Mutations in a minibinder against a phage terminase small subunit

The surface covered by this binder ran across several helices of its target, the P27 family phage terminase small subunit from Bacteroidaceae, and onto neighbouring strands and loops. One part was rich in phenylalanine and leucine, while another, near the C-terminus, mixed hydrophobic and charged side chains. All structures and binding outcomes here were predicted by computation, not measured in an experiment.

Target sequence: MEKITSIKSRIRKALKNQNTYSKDLETCISMAAGSYYAFLLAQRDIESLTCTFLTEITREGNEKFVPHPAFKVLKDAQEMVRRSLRELGLTLGTLSTGDNDPLEDMLDRARKEEE

Starting binder, 76 residues: MSEEEREEMLEYSEDELAQGPPSKDERIRRLVEFYGPRSPEAARLSRVFMRRIALNGNDTDEAIDAFAEALRQALA

The predicted pose of the binder on its target:
Amino acid sequence: MEKITSIKSRIRKALKNQNTYSKDLETCISMAAGSYYAFLLAQRDIESLTCTFLTEITREGNEKFVPHPAFKVLKDAQEMVRRSLRELGLTLGTLSTGDNDPLEDMLDRARKEEE
Amino acid sequence: MSEEEREEMLEYSEDELAQGPPSKDERIRRLVEFYGPRSPEAARLSRVFMRRIALNGNDTDEAIDAFAEALRQALA
């Protein structure tokens, strides 16, 4: 998992590339890097899940199936990163590697039935 | 496959066909509950699929059908 110091360095480089870096932004850079690190932790937590849905009992006593709360945590963490980067004039694309997920390729092949 | 295992699989299929289409969340849940305990690969695929939905909001019927096919291949 990428370290916070590496994330900060990438953010600084992006700001320098758009000629907007200033030492006065270092607090915002640290907050954005911390938010991205929390997002990476949320992704790691998804990888350790043993179930993707939970059962809740309503006040009426009925069963209700809901997605595991870790997926909401992940979505919220991504939004926080997006907000933090926007304060710096950056986007999620700034920190994204842009690589394809290998499992995405598997799902695409199964969908096309060409495998 | 035992008749009990076949009947469990048919329960998910035939009852759903007779009742009309379930919600997308219900389809995904039923796939995860059936395949996940039977294959570590299926459990991993389920986590990946749910992650994509959380991040991208992509849960079209086509995507769910592809997920179901990938799960069947992982069980084989």
């Amino acid at each position: 998992m990428e370290k916070i110091t590496s994330i900060k360095s990438r953010i600084r480089k992006a700001l320098k590339n758009q000629n907007t870096y200033s030492k006065d932004l270092e607090t915002c850079i640290s907050m954005a890097a911390g938010s991205y690190y929390a997002f990476l932790l949320a992704q790691r937590d998804i990888e350790s899940l043993t179930c993707t849905f939970l059962t809740e009992i309503t006040r009426e006593g009925n069963e209700k199936f809901v997605p595991h709360p870790a997926f909401k945590v992940l979505k919220d963490a991504q939004e926080m990163v997006r907000r933090s980067l926007r304060e710096l004039g950056l986007t999620l694309g700034t920190l994204s590697t842009g690589d394809n997920d290998p499992l995405e390729d598997m799902l695409d092949r199964a969908r096309k039935e060409e495998e | 496959m035992s008749e009990e295992e076949r009947e469990e699989m048919l329960e998910y299929s035939e009852d759903e066909l007779a009742q009309g289409p379930p919600s997308k969340d219900e389809r995904i849940r039923r796939l995860v509950e059936f395949y996940g305990p039977r294959s570590p690969e299926a459990a991993r695929l389920s986590r990946v699929f749910m992650r994509r939905i959380a991040l991208n909001g992509n849960d079209t019927d086509e995507a769910i059908d592809a997920f179901a096919e990938a799960l069947r291949q992982a069980l084989a």

The binder met this surface with its second, third and fourth helices. Each step mutated the current lead, meaning the best design so far, and was judged against it.

Step 1 introduced A66W, and the complex was predicted to form far less readily. Binder Ala66, in helix 4, had rested against target Arg111, whereas the variant could not be placed reliably on the target. The large indole ring probably lacked room. The starting design remained the current lead.

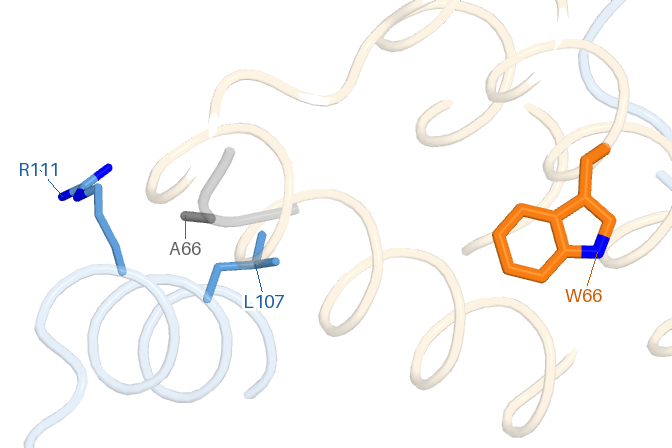
A66W overlaid on the earlier pose near target Leu107 and Arg111, with the old side chain gray, the new one orange and target residues blue. The close-ups each come from a single predicted structure, whose polar contacts are dashed; the text counts only contacts that most of the models share.

Step 2 paired R29K with R51L, and affinity was expected to decrease sharply. In helix 2, binder Arg29 had lain against target Phe53 and Phe65. In helix 3, Arg51 had touched target Leu74 and formed a salt bridge with Asp101. No dependable binding geometry remained. Lysine lacks arginine's flat end group and leucine cannot form a salt bridge, so either mutation could have been responsible.

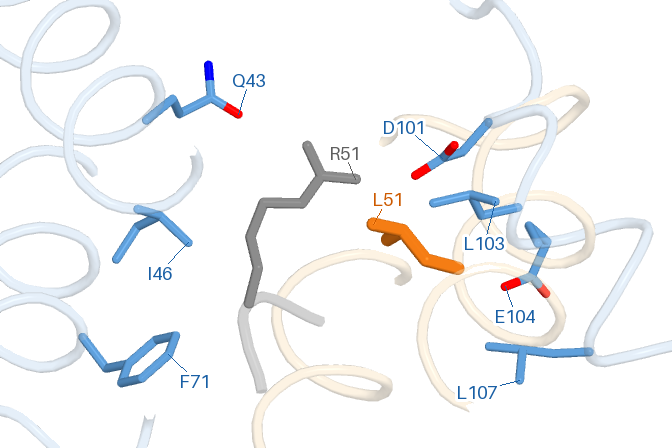
R51L overlaid on the earlier pose, with target residues including Phe71, Asp101 and Glu104.

In step 3, A63E appeared highly beneficial to modelled binding. Binder Ala63, in helix 4, had made no lasting contact, but glutamate reached target Leu107 and formed a salt bridge with Arg111. Its length and negative charge both seemed to suit the site. Elsewhere, binder Arg44 replaced Arg51 as the partner of target Asp101. This variant became the current lead.

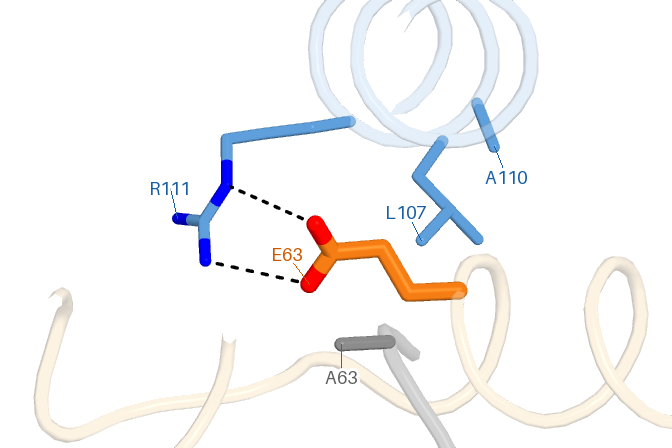
A63E with target Leu107, Ala110 and Arg111.

Step 4 brought in L55E and E63A, making the binder a much looser partner in the prediction. Binder Leu55, in helix 3, had nestled against target Phe39, Leu74 and Gln78. The variant put a charge into that largely hydrophobic patch while removing the bridge to target Arg111, and no convincing complex emerged. Both changes plausibly hurt, and neither was kept.

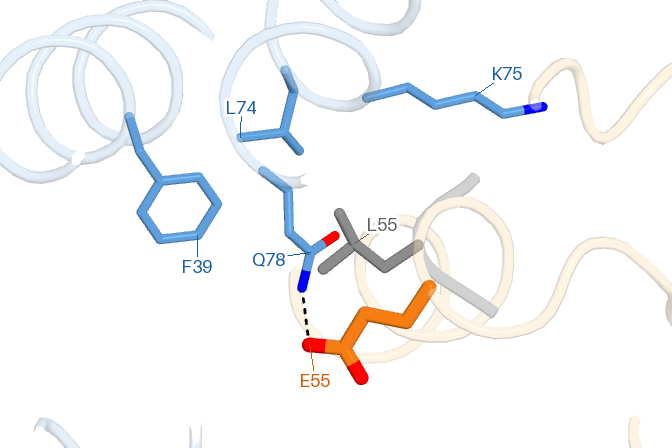
L55E with target Phe39, Leu74, Lys75 and Gln78.

With R47E and R52A in step 5, computed affinity fell steeply. Both binder arginines lay in helix 3. Arg47 had contacted target Ile46, Glu47, Leu49 and Thr52, hydrogen bonding to the Leu49 backbone, while Arg52 had formed salt bridges with target Glu104 and Asp108. The variant's placement was uncertain. Losing positive charge beside acidic residues was a likely cause, though the two effects could not be separated.

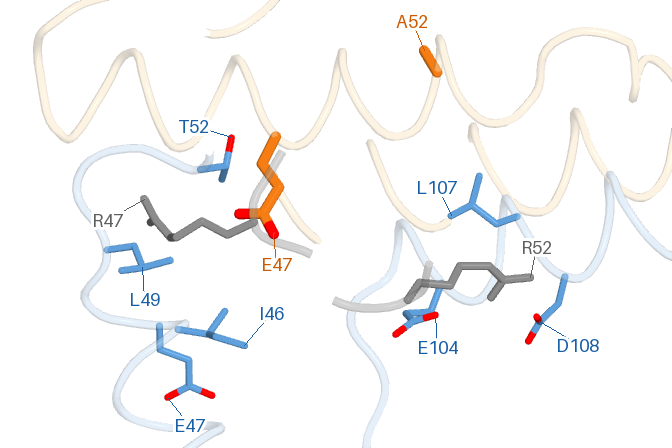
R47E and R52A overlaid on the earlier pose, with target residues including Glu47, Leu49, Glu104 and Asp108.

When the binder underwent R51W in step 6, its complex was predicted to form much less readily. In the current lead, Arg51 touched target Leu74 and paired with Glu104. With tryptophan, there was no trustworthy fit. Both hydrophobic replacements tried here removed the positive charge, suggesting that it mattered, although the ring's bulk may also have interfered.

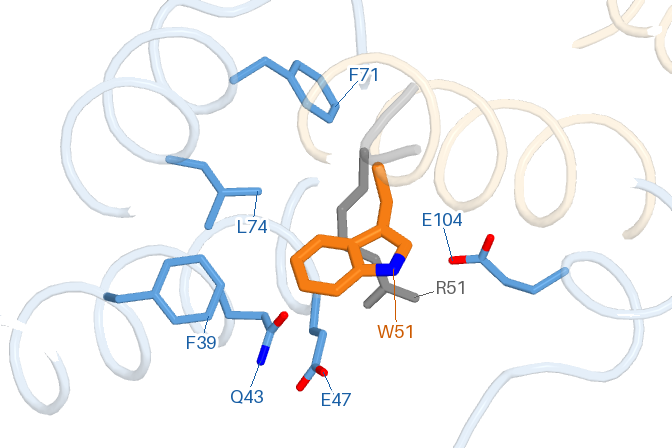
R51W overlaid on the earlier pose, with target residues including Phe71, Leu74 and Glu104.

After E62A in step 7, affinity was expected to increase. Binder Glu62, in helix 4, had sat against target Ala110 and Glu114, bringing two negative charges together. Alanine kept both contacts, so the gain probably came from relieving repulsion. Ala62 joined Glu63 in the current lead.

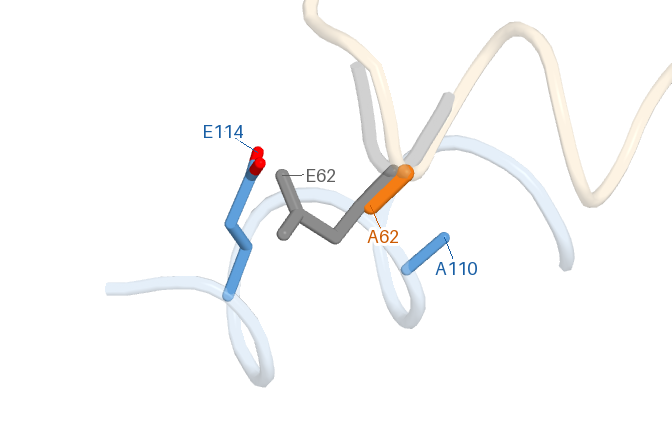
E62A with target Ala110 and Glu114.

Step 8 combined E7I and A54L, which appeared severely detrimental to predicted binding. Binder Glu7, in helix 1, had no persistent target contact, while Ala54, in helix 3, lay against target Phe71. The variant found no clear position on the target. Crowding of that ring by leucine seemed the likelier explanation, but neither mutation was tested alone.

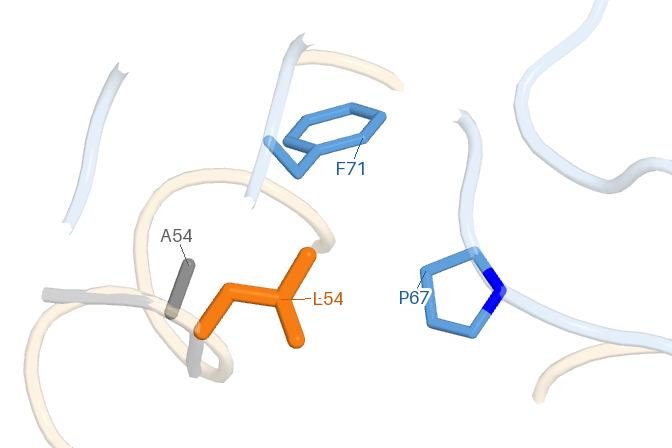
A54L with target Pro67 and Phe71.

R47Y, in step 9, made the binder a far looser partner as modelled. Tyrosine still touched target Ile46 and Glu47, but lost Leu49 and Thr52, along with the hydrogen bond to the Leu49 backbone. Arginine's long, flexible chain could apparently deliver a hydrogen bond donor to that loop where a rigid ring could not. Arg47 stayed.

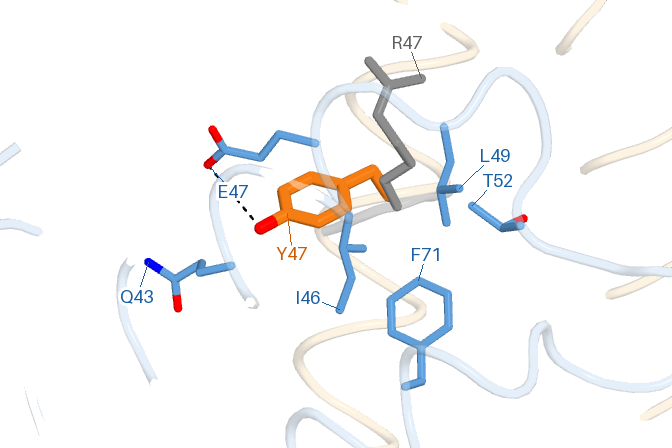
R47Y with target residues including Ile46, Glu47, Leu49 and Thr52.

With L55E alone in step 10, predicted affinity dropped sharply. Binder Leu55 had contacted target Leu74 and Gln78, and the variant could not be docked with any certainty. Unlike step 4, this step left binder Glu63 intact, so L55E was enough to cause a large loss. The likely cost was stripping water from a carboxylate at a site suited to hydrocarbon.

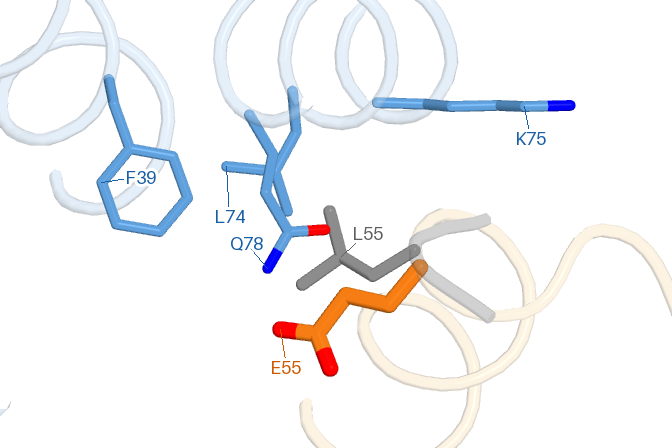
L55E beside target Phe39, Leu74, Lys75 and Gln78.

Step 11 applied R47E and E63A, and the complex was computed to form far less readily. The mutations removed the binder side chains that had bonded to the backbone of target Leu49 and paired with Arg111, leaving no reliable arrangement. The new glutamate may also have repelled target Glu47. Each mutation's share was unknown.

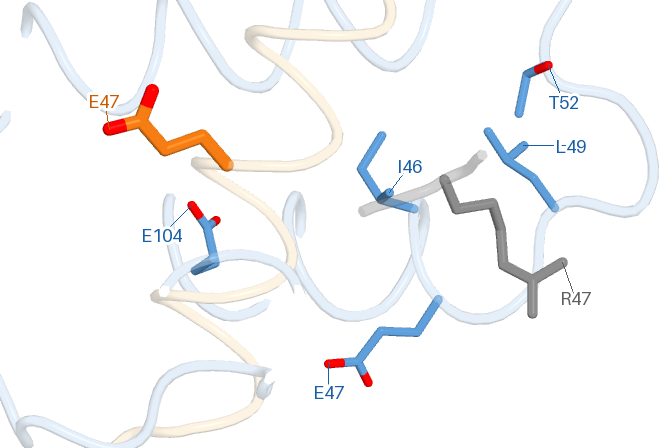
R47E overlaid on the earlier pose, with target Ile46, Glu47, Leu49, Thr52 and Glu104.

Following R52Q in step 12, affinity was expected to decrease. Glutamine kept the binder's contacts with target Glu104 and Leu107, but exchanged the salt bridges for hydrogen bonds to Asp108 and the Glu104 backbone. Neutral hydrogen bonds seemed an incomplete substitute for charge pairing, even though binder Arg52 lay near the positive target Arg111. The current lead was unchanged.

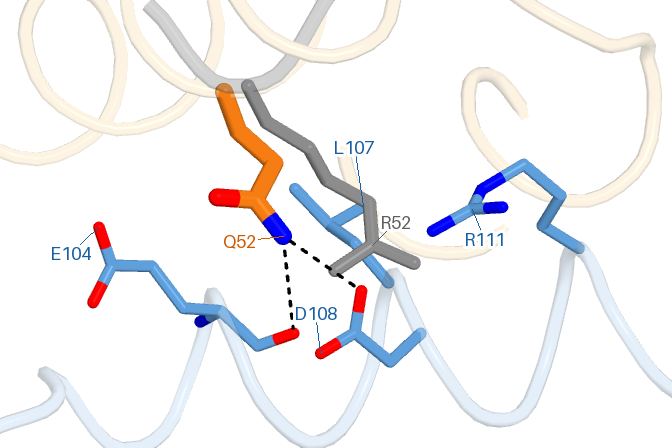
R52Q with target Glu104, Leu107, Asp108 and Arg111.

In step 13, A62D appeared strongly detrimental to computed binding. Where binder Ala62 had fitted against target Ala110 and Glu114, aspartate put a negative charge near Glu113 and Glu114. The binder shifted, and its Thr60 lost a hydrogen bond to target Glu114. Both acidic residues had now fared worse than alanine here, supporting repulsion as the explanation.

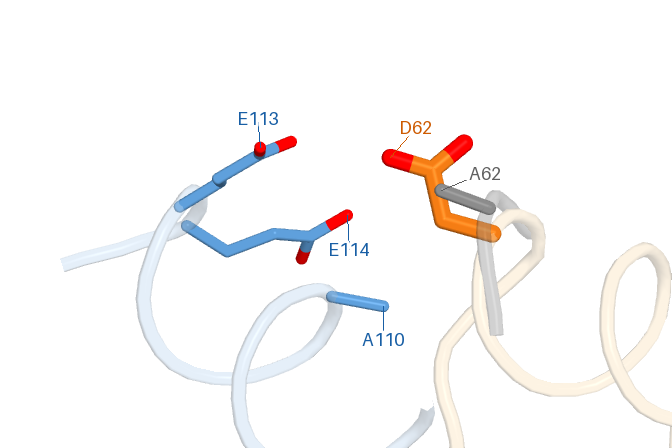
A62D with target Ala110, Glu113 and Glu114.

Step 14 introduced E33Q and D59P, giving the target a tighter predicted partner. In helix 2, binder Gln33 touched target Phe65 just as glutamate had. In the loop before helix 4, Pro59 only grazed target Arg111, like the aspartate before it, and binder Asn58 lost a hydrogen bond to that arginine. These contacts did not explain the gain. Proline may have stiffened the loop, but neither mutation could be credited alone. Both entered the current lead.

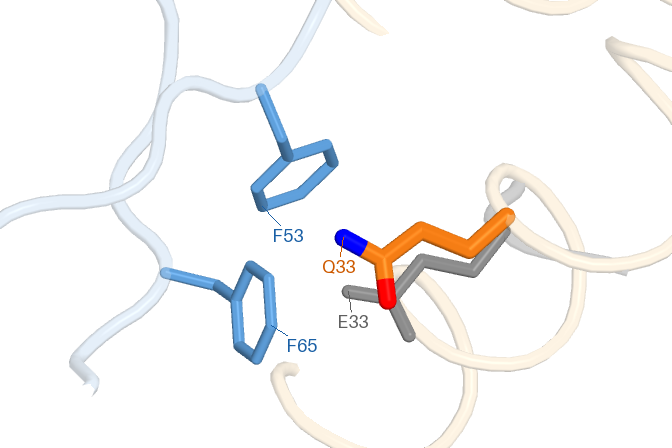
E33Q with target Phe53 and Phe65.

With L55E and A62E in step 15, modelled affinity fell greatly. Binder Leu55 had covered target Phe39, Leu74 and Gln78, and Ala62 had met target Ala110 and Glu114. The variant had no well-defined binding mode. Glutamate had already compared poorly at each position separately, so both mutations probably contributed.

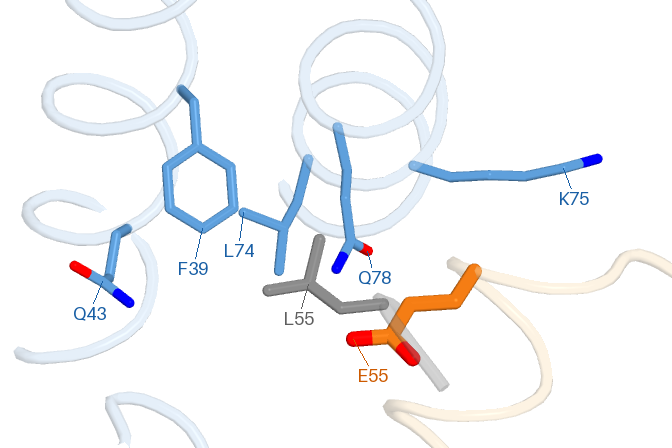
L55E with target Phe39, Gln43, Leu74, Lys75 and Gln78.

When the binder underwent R29A and M50L in step 16, the complex was predicted to form less readily. Binder Ala29 retained target Phe53 but no longer reached Phe65. In helix 3, Leu50 retained target Thr52, Phe53 and Phe71 but lost Pro67. Shorter reach at either position could have explained the decline, and the pair was dropped.

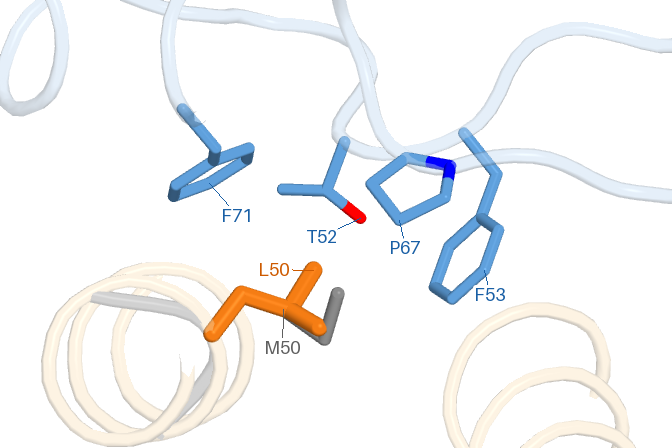
M50L with target Thr52, Phe53, Pro67 and Phe71.

The best design overall came from step 14 and carried E33Q, D59P, E62A and A63E. It ranked far above the start in predicted binding, and its interface was modelled with confidence.

Final binder: MSEEEREEMLEYSEDELAQGPPSKDERIRRLVQFYGPRSPEAARLSRVFMRRIALNGNPTDAEIDAFAEALRQALA

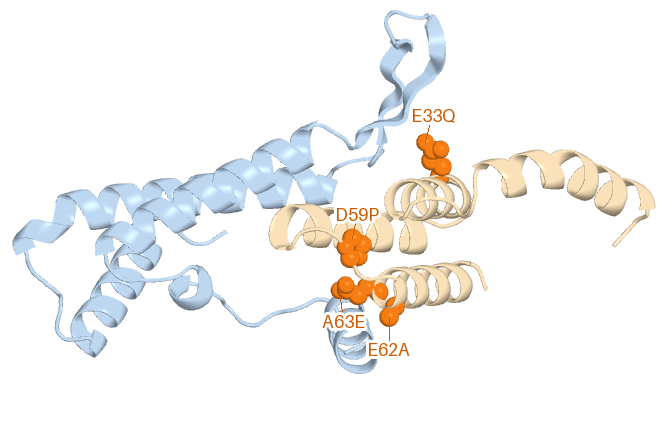
The whole final complex, with the target pale blue, the binder pale orange and side chains that differ from the start as orange spheres.

Taken together, the predictions favored a binder whose helix 3 carried most of the interface. They preferred arginine at binder positions 47, 51 and 52, the first reaching the backbone of target Leu49 and the others pairing with the acidic patch of Glu104 and Asp108. They also favored hydrophobic leucine at position 55, against target Leu74. Paired mutations gave less certain support for a small residue at 54 and for long side chains at 29 and 50, all facing target phenylalanines.

On helix 4, the preferred charge changed between neighbours: glutamate at 63 suited target Arg111, while small, neutral alanine at 62 suited the surface beside target Glu114. Binder Gln33 and Pro59 were favored as a pair. The changes to avoid, by these predictions, were acids at 55 or 62, tryptophan at 66, and loss of the arginines at 47, 51 or 52.